Designing an antibody Fv against UPF0125 protein USCGTAYLOR_01621

The target is UPF0125 protein USCGTAYLOR_01621 from Gammaproteobacteria: MEPGGNASVAIRVAYSTREEQVIIELSVPHGTTIQEAIQRSGILNRYPDIDLRRQGVGVFGQARALDYCPRTGDRIEIYRPLVLDPKEARRKRKKSI

The starting Fv, numbered sequentially along each chain: VH: QVQLQESGPGLVKPSETLSLTCAVSGYSIKKFSDWGWIRQPPGKGLEWIGSIFNSGNPYYNPSLKSRVTISVDTSKNQFSLKLSSVTAADTAVYYCAGTVDKRGRIDNWGQGTLVTVSS VL: QSVLTQPPSVSAAPGQKVTISCSGSSSNIGLYAVSWYQQLPGTAPKLLIYDNSKRPSGIPDRFSGSKSGTSATLGITGLQTGDEADYYCGTPEFGGNDVFGGGTKLEIK

Here is the predicted structure of the unmutated complex.
């Protein structure tokens, strides 16, 4: 049983790749940060290349710090990394071979 | 209780490779965590060397990146630092450090090991 | 040059209050939580404040932290001689780096 009783928020964590869009619905205790919500969603296991040091997050089109606490109804979006070097992008694809 | 302990030679000759290992006890480094190396030249401030996120994605200080490799050995629950082509400017106390809480911060520090670069 | 800017030193008498500033940018403090580290003479740094304002177990409430925009502040009240140390702010930076302030030496006079 989670502590905190009935103080929870219903949110979504979203991430899009070239191949698919994923939205994961979850409930978290009140006061959960965006970073904790992303971890609880399991999306990092599904997409192990997500790295919150290189990828921003947002709610409703506005960038948010990882210590922001989302509210019921929020959709947390994980932005794709900025790709500044095509050679870096090719190396990542080759590593998957 | 999570504990970090650096090991490796305290004296390294110029142009050689500095090599350190950090043993982690009380936590499995395969779990969501961030592990890294920070150094402090004598009388100076902290300088981040590099980190490995979630045991896979290394990130290195741009000023050092051509000379730095950080590796994880999950079977030994250790991570390591190699810094190649060292000079006297690389003399510092080297700390291994890590974050085991989901909130992202450096909540665990080794006690530090002085590495002197000298002929 | 450190990425985050801190005053090199601050001083105050026992029992007084001091604040230590940490100035960053929209790519670090503006996006990520700030931590503060205490380094007593001859020892490793120790986490003092995390998530901008939270204290680990064992840190007394006379240590406080806050963040506003791209700046953070460490506050210390009821200064004791044992508080004499170097204090560093730190936070991630977008792009993968961890960044630190240059450190602030607190002197108790």

All structures and binding changes here are computed, and none is confirmed by measurement.

1. The starting design has no reliable pose, so its contacts are unknown. Would VH N57L + VL L31D + VL N52L + VL N97Y be preferred for engaging the target? No, the start is predicted to bind better and remains the working design. The variant also lacks a reliable pose, leaving no contacts to explain why.

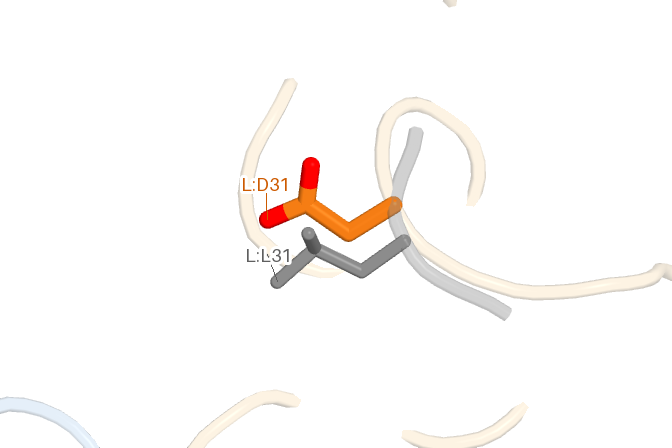
VL L31D, with no target residue close enough to draw; close-ups show old side chains in gray, new ones in orange and target residues in blue. In every panel, a dashed line is a polar contact in that particular model; a bond that most other predictions lack is treated as absent in the text.

2. In what direction, if any, would VL L31Y + VL F94L, at still unplaced residues of CDR-L1 and CDR-L3, move binding? Downward, by prediction. Again no dependable pose emerges to suggest a cause.

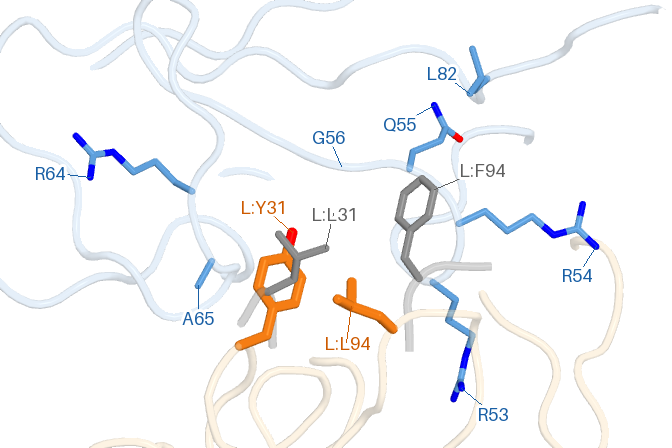
VL L31Y + VL F94L, with target R53–G56, R64, A65 and L82.

3. Neither VH R103 in CDR-H3 nor VL A33 in CDR-L1 has known contacts. Is binding enhanced by VH R103K + VL A33L? Yes, greatly in the model, and this becomes the working design. A credible pose appears: VL L33 rests against target Q35 and D67, and the VH K103 backbone hydrogen-bonds to Q35. Leucine may fill space that alanine cannot, though neither substitution is tested alone.

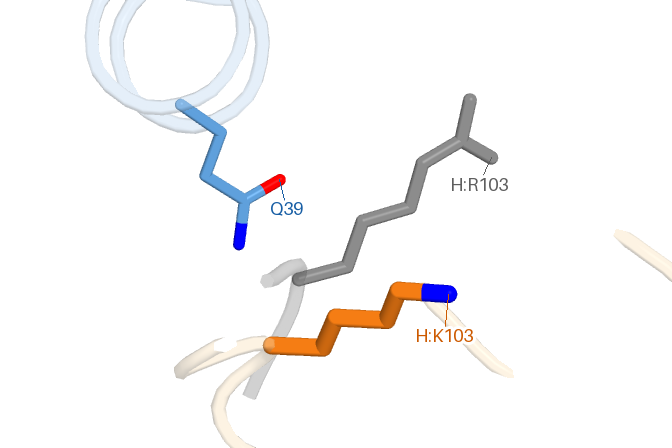
VH R103K with target Q39, the old binder laid onto the new pose.

4. VH Y59 in CDR-H2 hydrogen-bonds to target D51 and lies against D51 and R54, while VL G30 grazes target A65. Would VH Y59P + VL G30D be preferred over the working design? No; their predicted binding is about equal, so nothing is kept. VH P59 loses steady contact and VL D30 still only grazes A65. The pose shifts, and a new salt bridge from VH D34 to target R54 may offset losses at VL Y32 and F94.

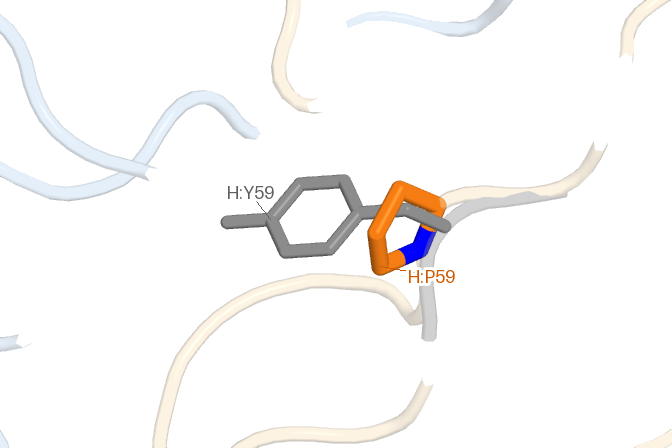
VH Y59P, the old binder laid onto the new pose, with no target residue close enough to draw.

5. VL P92 in CDR-L3 sits against target R53, and VH Y59 against target D51 and R54. Which way, if any, would VH Y59E + VL P92D move binding? Sharply downward, the model says, with no reliable pose left. Glutamate might repel D51, and losing proline might loosen the loop beside R53.

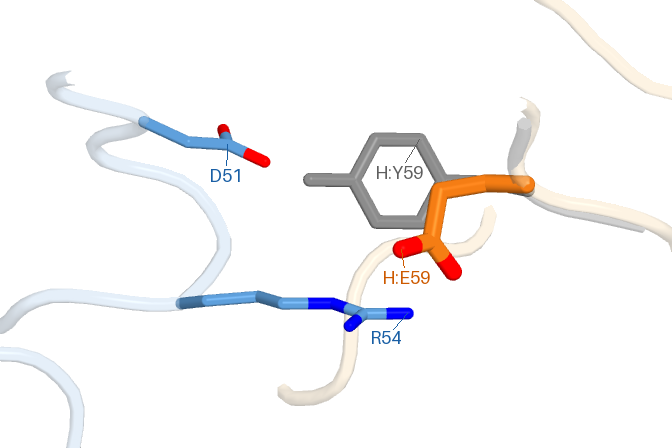
VH Y59E with target D51 and R54, the variant laid onto the earlier pose.

6. VH N54 in CDR-H2 just brushes target P48, and VH G104 in CDR-H3 makes no lasting contact. Does VH N54H + VH G104I enhance binding? Yes, it is predicted to, and both are carried forward. VH H54 hydrogen-bonds to the P48 backbone, while VH I104 meets target Q35 and bonds through its backbone to target R53. VH F32, VH F53 and VL Y32 also gain contacts, although VH K103 loses its bond. A closer fit along the target's P48–R53 loop is the likely benefit.

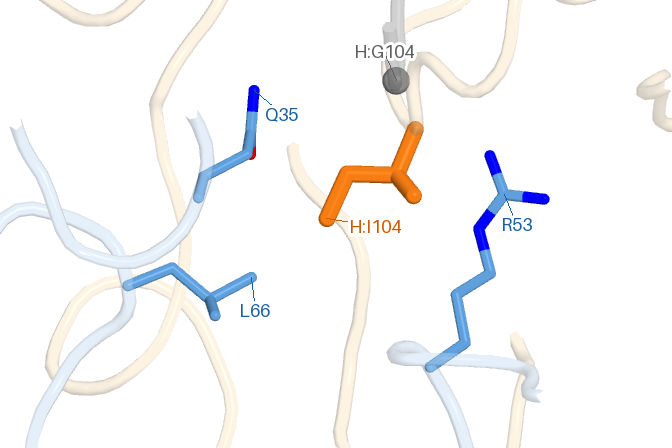
VH G104I with target Q35, R53 and L66.

7. VH K102 touches target L44 and hydrogen-bonds to N45 and, through its backbone, Q39. VL L31 pairs backbone to backbone with target L66. Would VH K102P + VL L31Y be preferred? No, the working design is expected to bind far better. VL Y31 keeps the pairing and reaches target G56 and V57, but VH P102 has no steady contact. The bulky tyrosine may reseat the Fv at CDR-H3's expense, so proline itself need not be at fault.

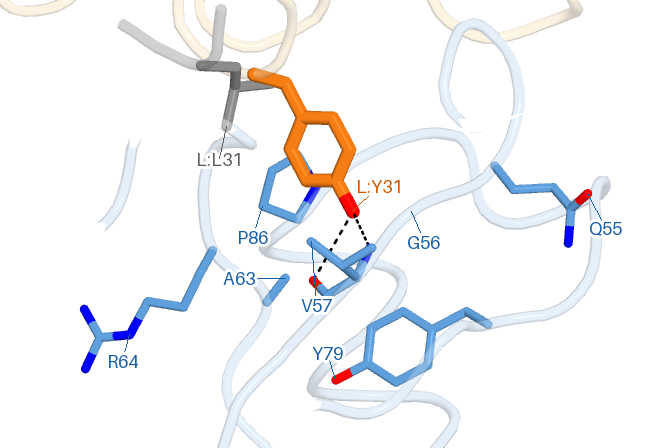
VL L31Y with target Q55–V57, A63, R64, Y79 and P86.

8. VL L31 pairs with the target L66 backbone, and VL L33 rests on target Q35 and D67. In what direction, if any, would VL L31E + VL L33Y move binding? Steeply downward in the prediction, and the pose becomes uncertain. Added charge or bulk may unsettle CDR-L1 on this patch.

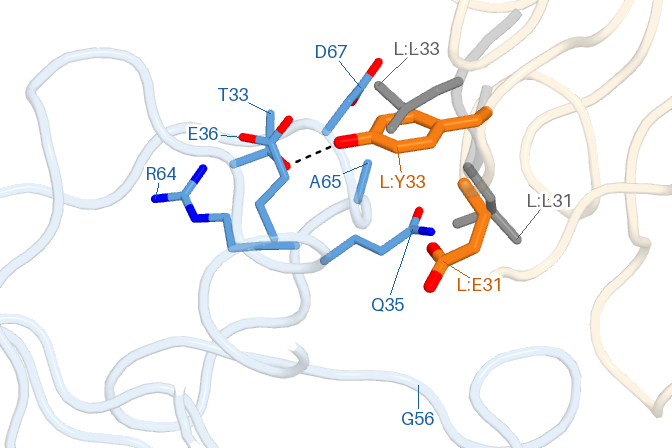
VL L31E + VL L33Y with target T33, Q35, E36, R64, A65 and D67.

9. VH F32 in CDR-H1 leans on target P48, and VL D51 in CDR-L2 lies near the similarly charged target E36. Is binding enhanced by VH F32P + VL D51N? No, predicted binding is greatly diminished. VL N51 removes the charge conflict, but VH P32 loses contact, and the hydrogen bonds from VH H54 to P48 and VH I104 to target R53 disappear. Proline may distort CDR-H1 and disturb its neighbors.

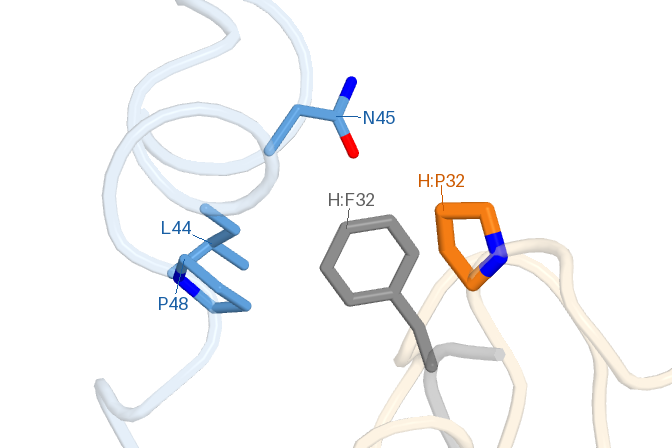
VH F32P with target L44, N45 and P48.

10. VL D98 in CDR-L3 forms a salt bridge with target R53, and VL L31 pairs with target L66. Would VL L31P + VL D98T be favored? No, the working design binds far better in the model. The L66 pairing survives, but the salt bridge goes, along with the backbone bonds of VH K102 and I104. Losing R53's charge partner is a plausible cause, though proline may contribute.

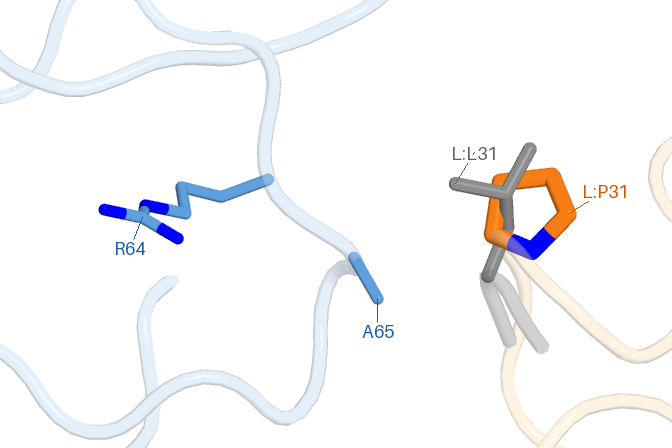
VL L31P with target R64 and A65.

11. VH S55 in CDR-H2 skims target D49, and VL P92 contacts target R53. Where, if anywhere, would VH S55F + VL P92L move binding? Far downward, by prediction, without a dependable pose. Both replacements of VL P92 now accompany a lost pose, hinting that its ring matters, but phenylalanine beside acidic D49 could also be responsible.

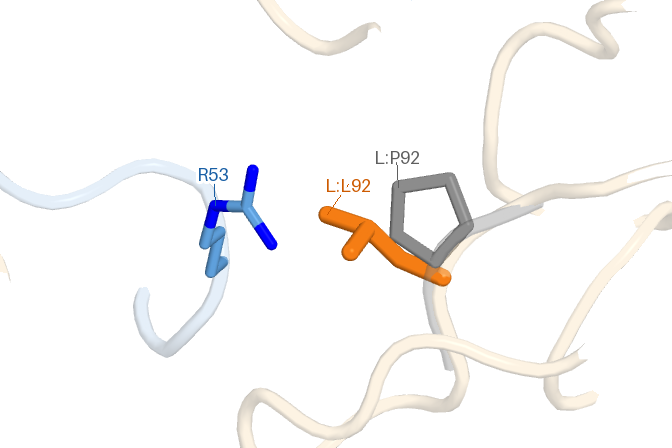
VL P92L with target R53.

12. VH T99 in CDR-H3 scarcely reaches target R53. VL Y32 hydrogen-bonds to the backbone of target L52 and R53 and lies against R53 and L66. Is binding enhanced by VH T99V + VL Y32W? Yes, computed binding improves, giving a new working design. VH V99 presses on R53, VL W32 spans target R53, R54, Q55 and L66, and VH S51 gains a hydrogen bond to R54. Valine and the broader ring probably cover the arginines' nonpolar stems better.

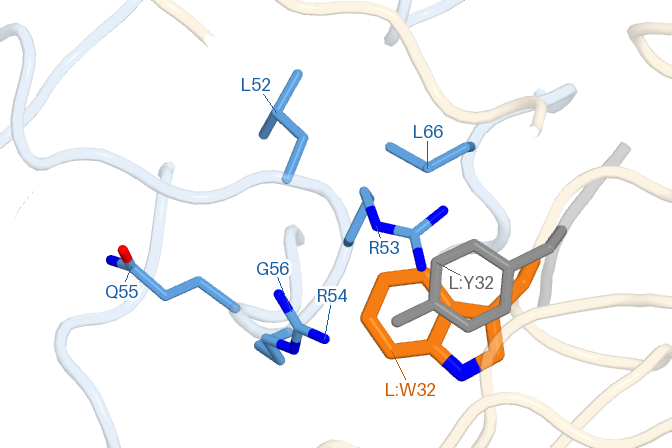
VL Y32W with target L52–G56 and L66.

13. VH F53 lies on target D49 and D51, and VH H54 bonds to target P48. VH I104 contacts target L52, R53 and L66, while VL L33 contacts target Q35, L66 and D67. Would VH F53Y + VH H54N + VH I104S + VL L33A be preferred? No, the working design is predicted to bind far better, and the variant has no reliable pose. Shrinking the isoleucine and leucine likely strips the nonpolar cover from L66, although the four effects cannot be separated.

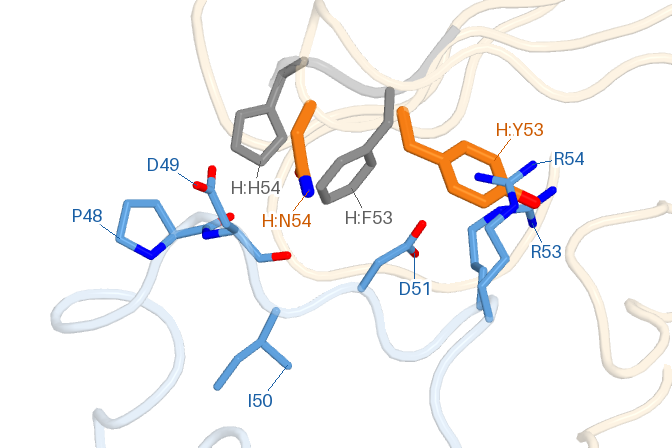
VH F53Y + VH H54N with target P48–D51, R53 and R54, the variant laid onto the earlier pose.

14. VH F32 touches target P48, VH K102 engages target Q39, L44 and N45, VH R105 has no steady partner, and VL F94 touches target L82. In what direction, if any, would VH F32N + VH K102P + VH R105Y + VL F94L move binding? Upward in the model, and all four are kept. VH N32 hydrogen-bonds to the P48 backbone, VH Y105 grazes target R53, and VL L94 loses contact. Unlike in trial 7, VH P102 holds Q39 and L44, so proline's effect seems to depend on its context. The new bond to P48 may help, but no substitution is isolated.

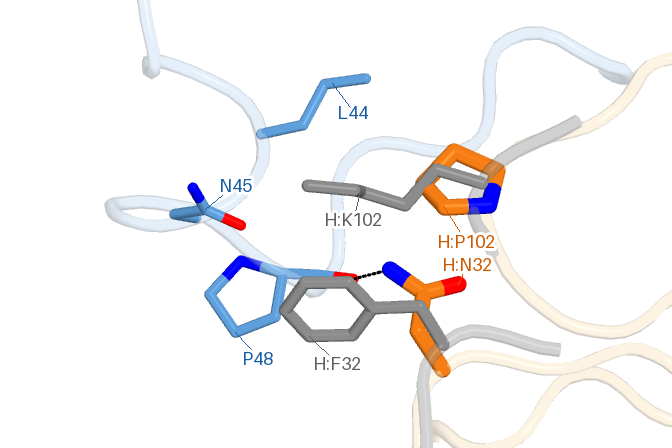
VH K102P + VH F32N with target L44, N45 and P48.

15. VH Y59 rests on target R54, and VL L33 on target Q35, L66 and D67. Is binding enhanced by VH Y59I + VL L33Y? No, it is predicted to fall sharply. Both keep those contacts, and VL Y33 adds a hydrogen bond to target T33. However, VH H54 loses packing against target P48, VL W32 leaves R54, and VH D34 nears the like charge of target D51. As in trial 8, tyrosine may be too large here.

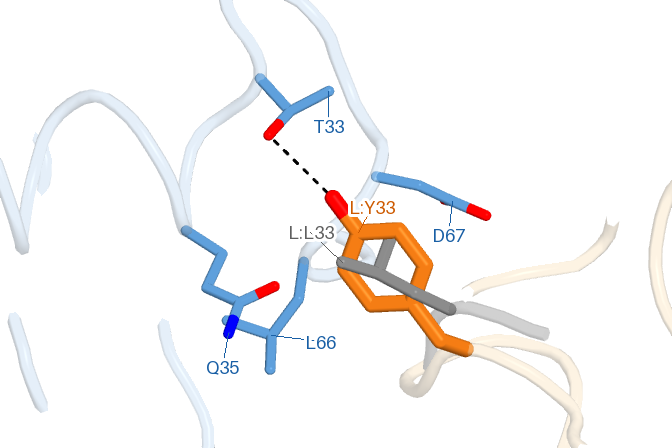
VL L33Y with target T33, Q35, L66 and D67.

The best design comes from trial 14 and is predicted to bind far better than the start: VH: QVQLQESGPGLVKPSETLSLTCAVSGYSIKKNSDWGWIRQPPGKGLEWIGSIFHSGNPYYNPSLKSRVTISVDTSKNQFSLKLSSVTAADTAVYYCAGVVDPKIYIDNWGQGTLVTVSS VL: QSVLTQPPSVSAAPGQKVTISCSGSSSNIGLWLVSWYQQLPGTAPKLLIYDNSKRPSGIPDRFSGSKSGTSATLGITGLQTGDEADYYCGTPELGGNDVFGGGTKLEIK

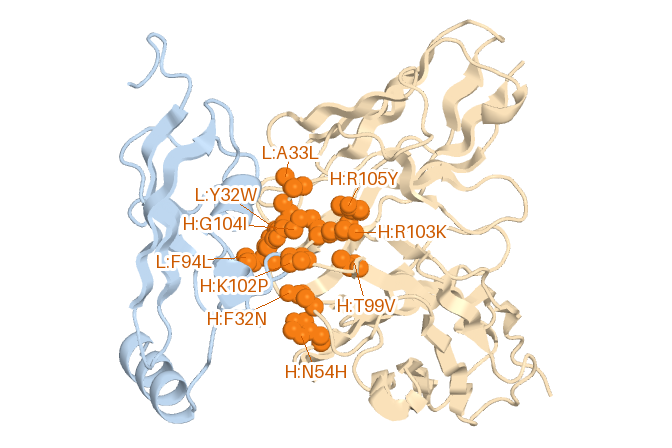
The final complex, with the target pale blue, the binder pale orange and side chains that differ from the start as orange spheres.

The predictions favor a binder that surrounds target R53 and R54. Aspartates at VH 34 and VL 98 supply salt bridges, while VH V99, VH Y59, VH I104, VL W32 and VL P92 provide nonpolar or aromatic cover. Earlier in that target loop, the P48 backbone takes hydrogen bonds from polar VH N32 and H54, and D49–I50–D51 supports the ring of VH F53.

Around target L66, the models favor medium-sized aliphatic side chains at VH 104 and VL 33, plus backbone pairing from VL L31. At the edges, VL K54 and K67 meet the charges of target E36 and D67, and VH P102 sits against target Q39 and L44.

They disfavor tyrosine at VL 33, proline at VH 32, shrinking VH I104 and VL L33 together, and replacing VL L31, P92 or D98. Each warning rests on combined substitutions, so blame for any single position remains tentative.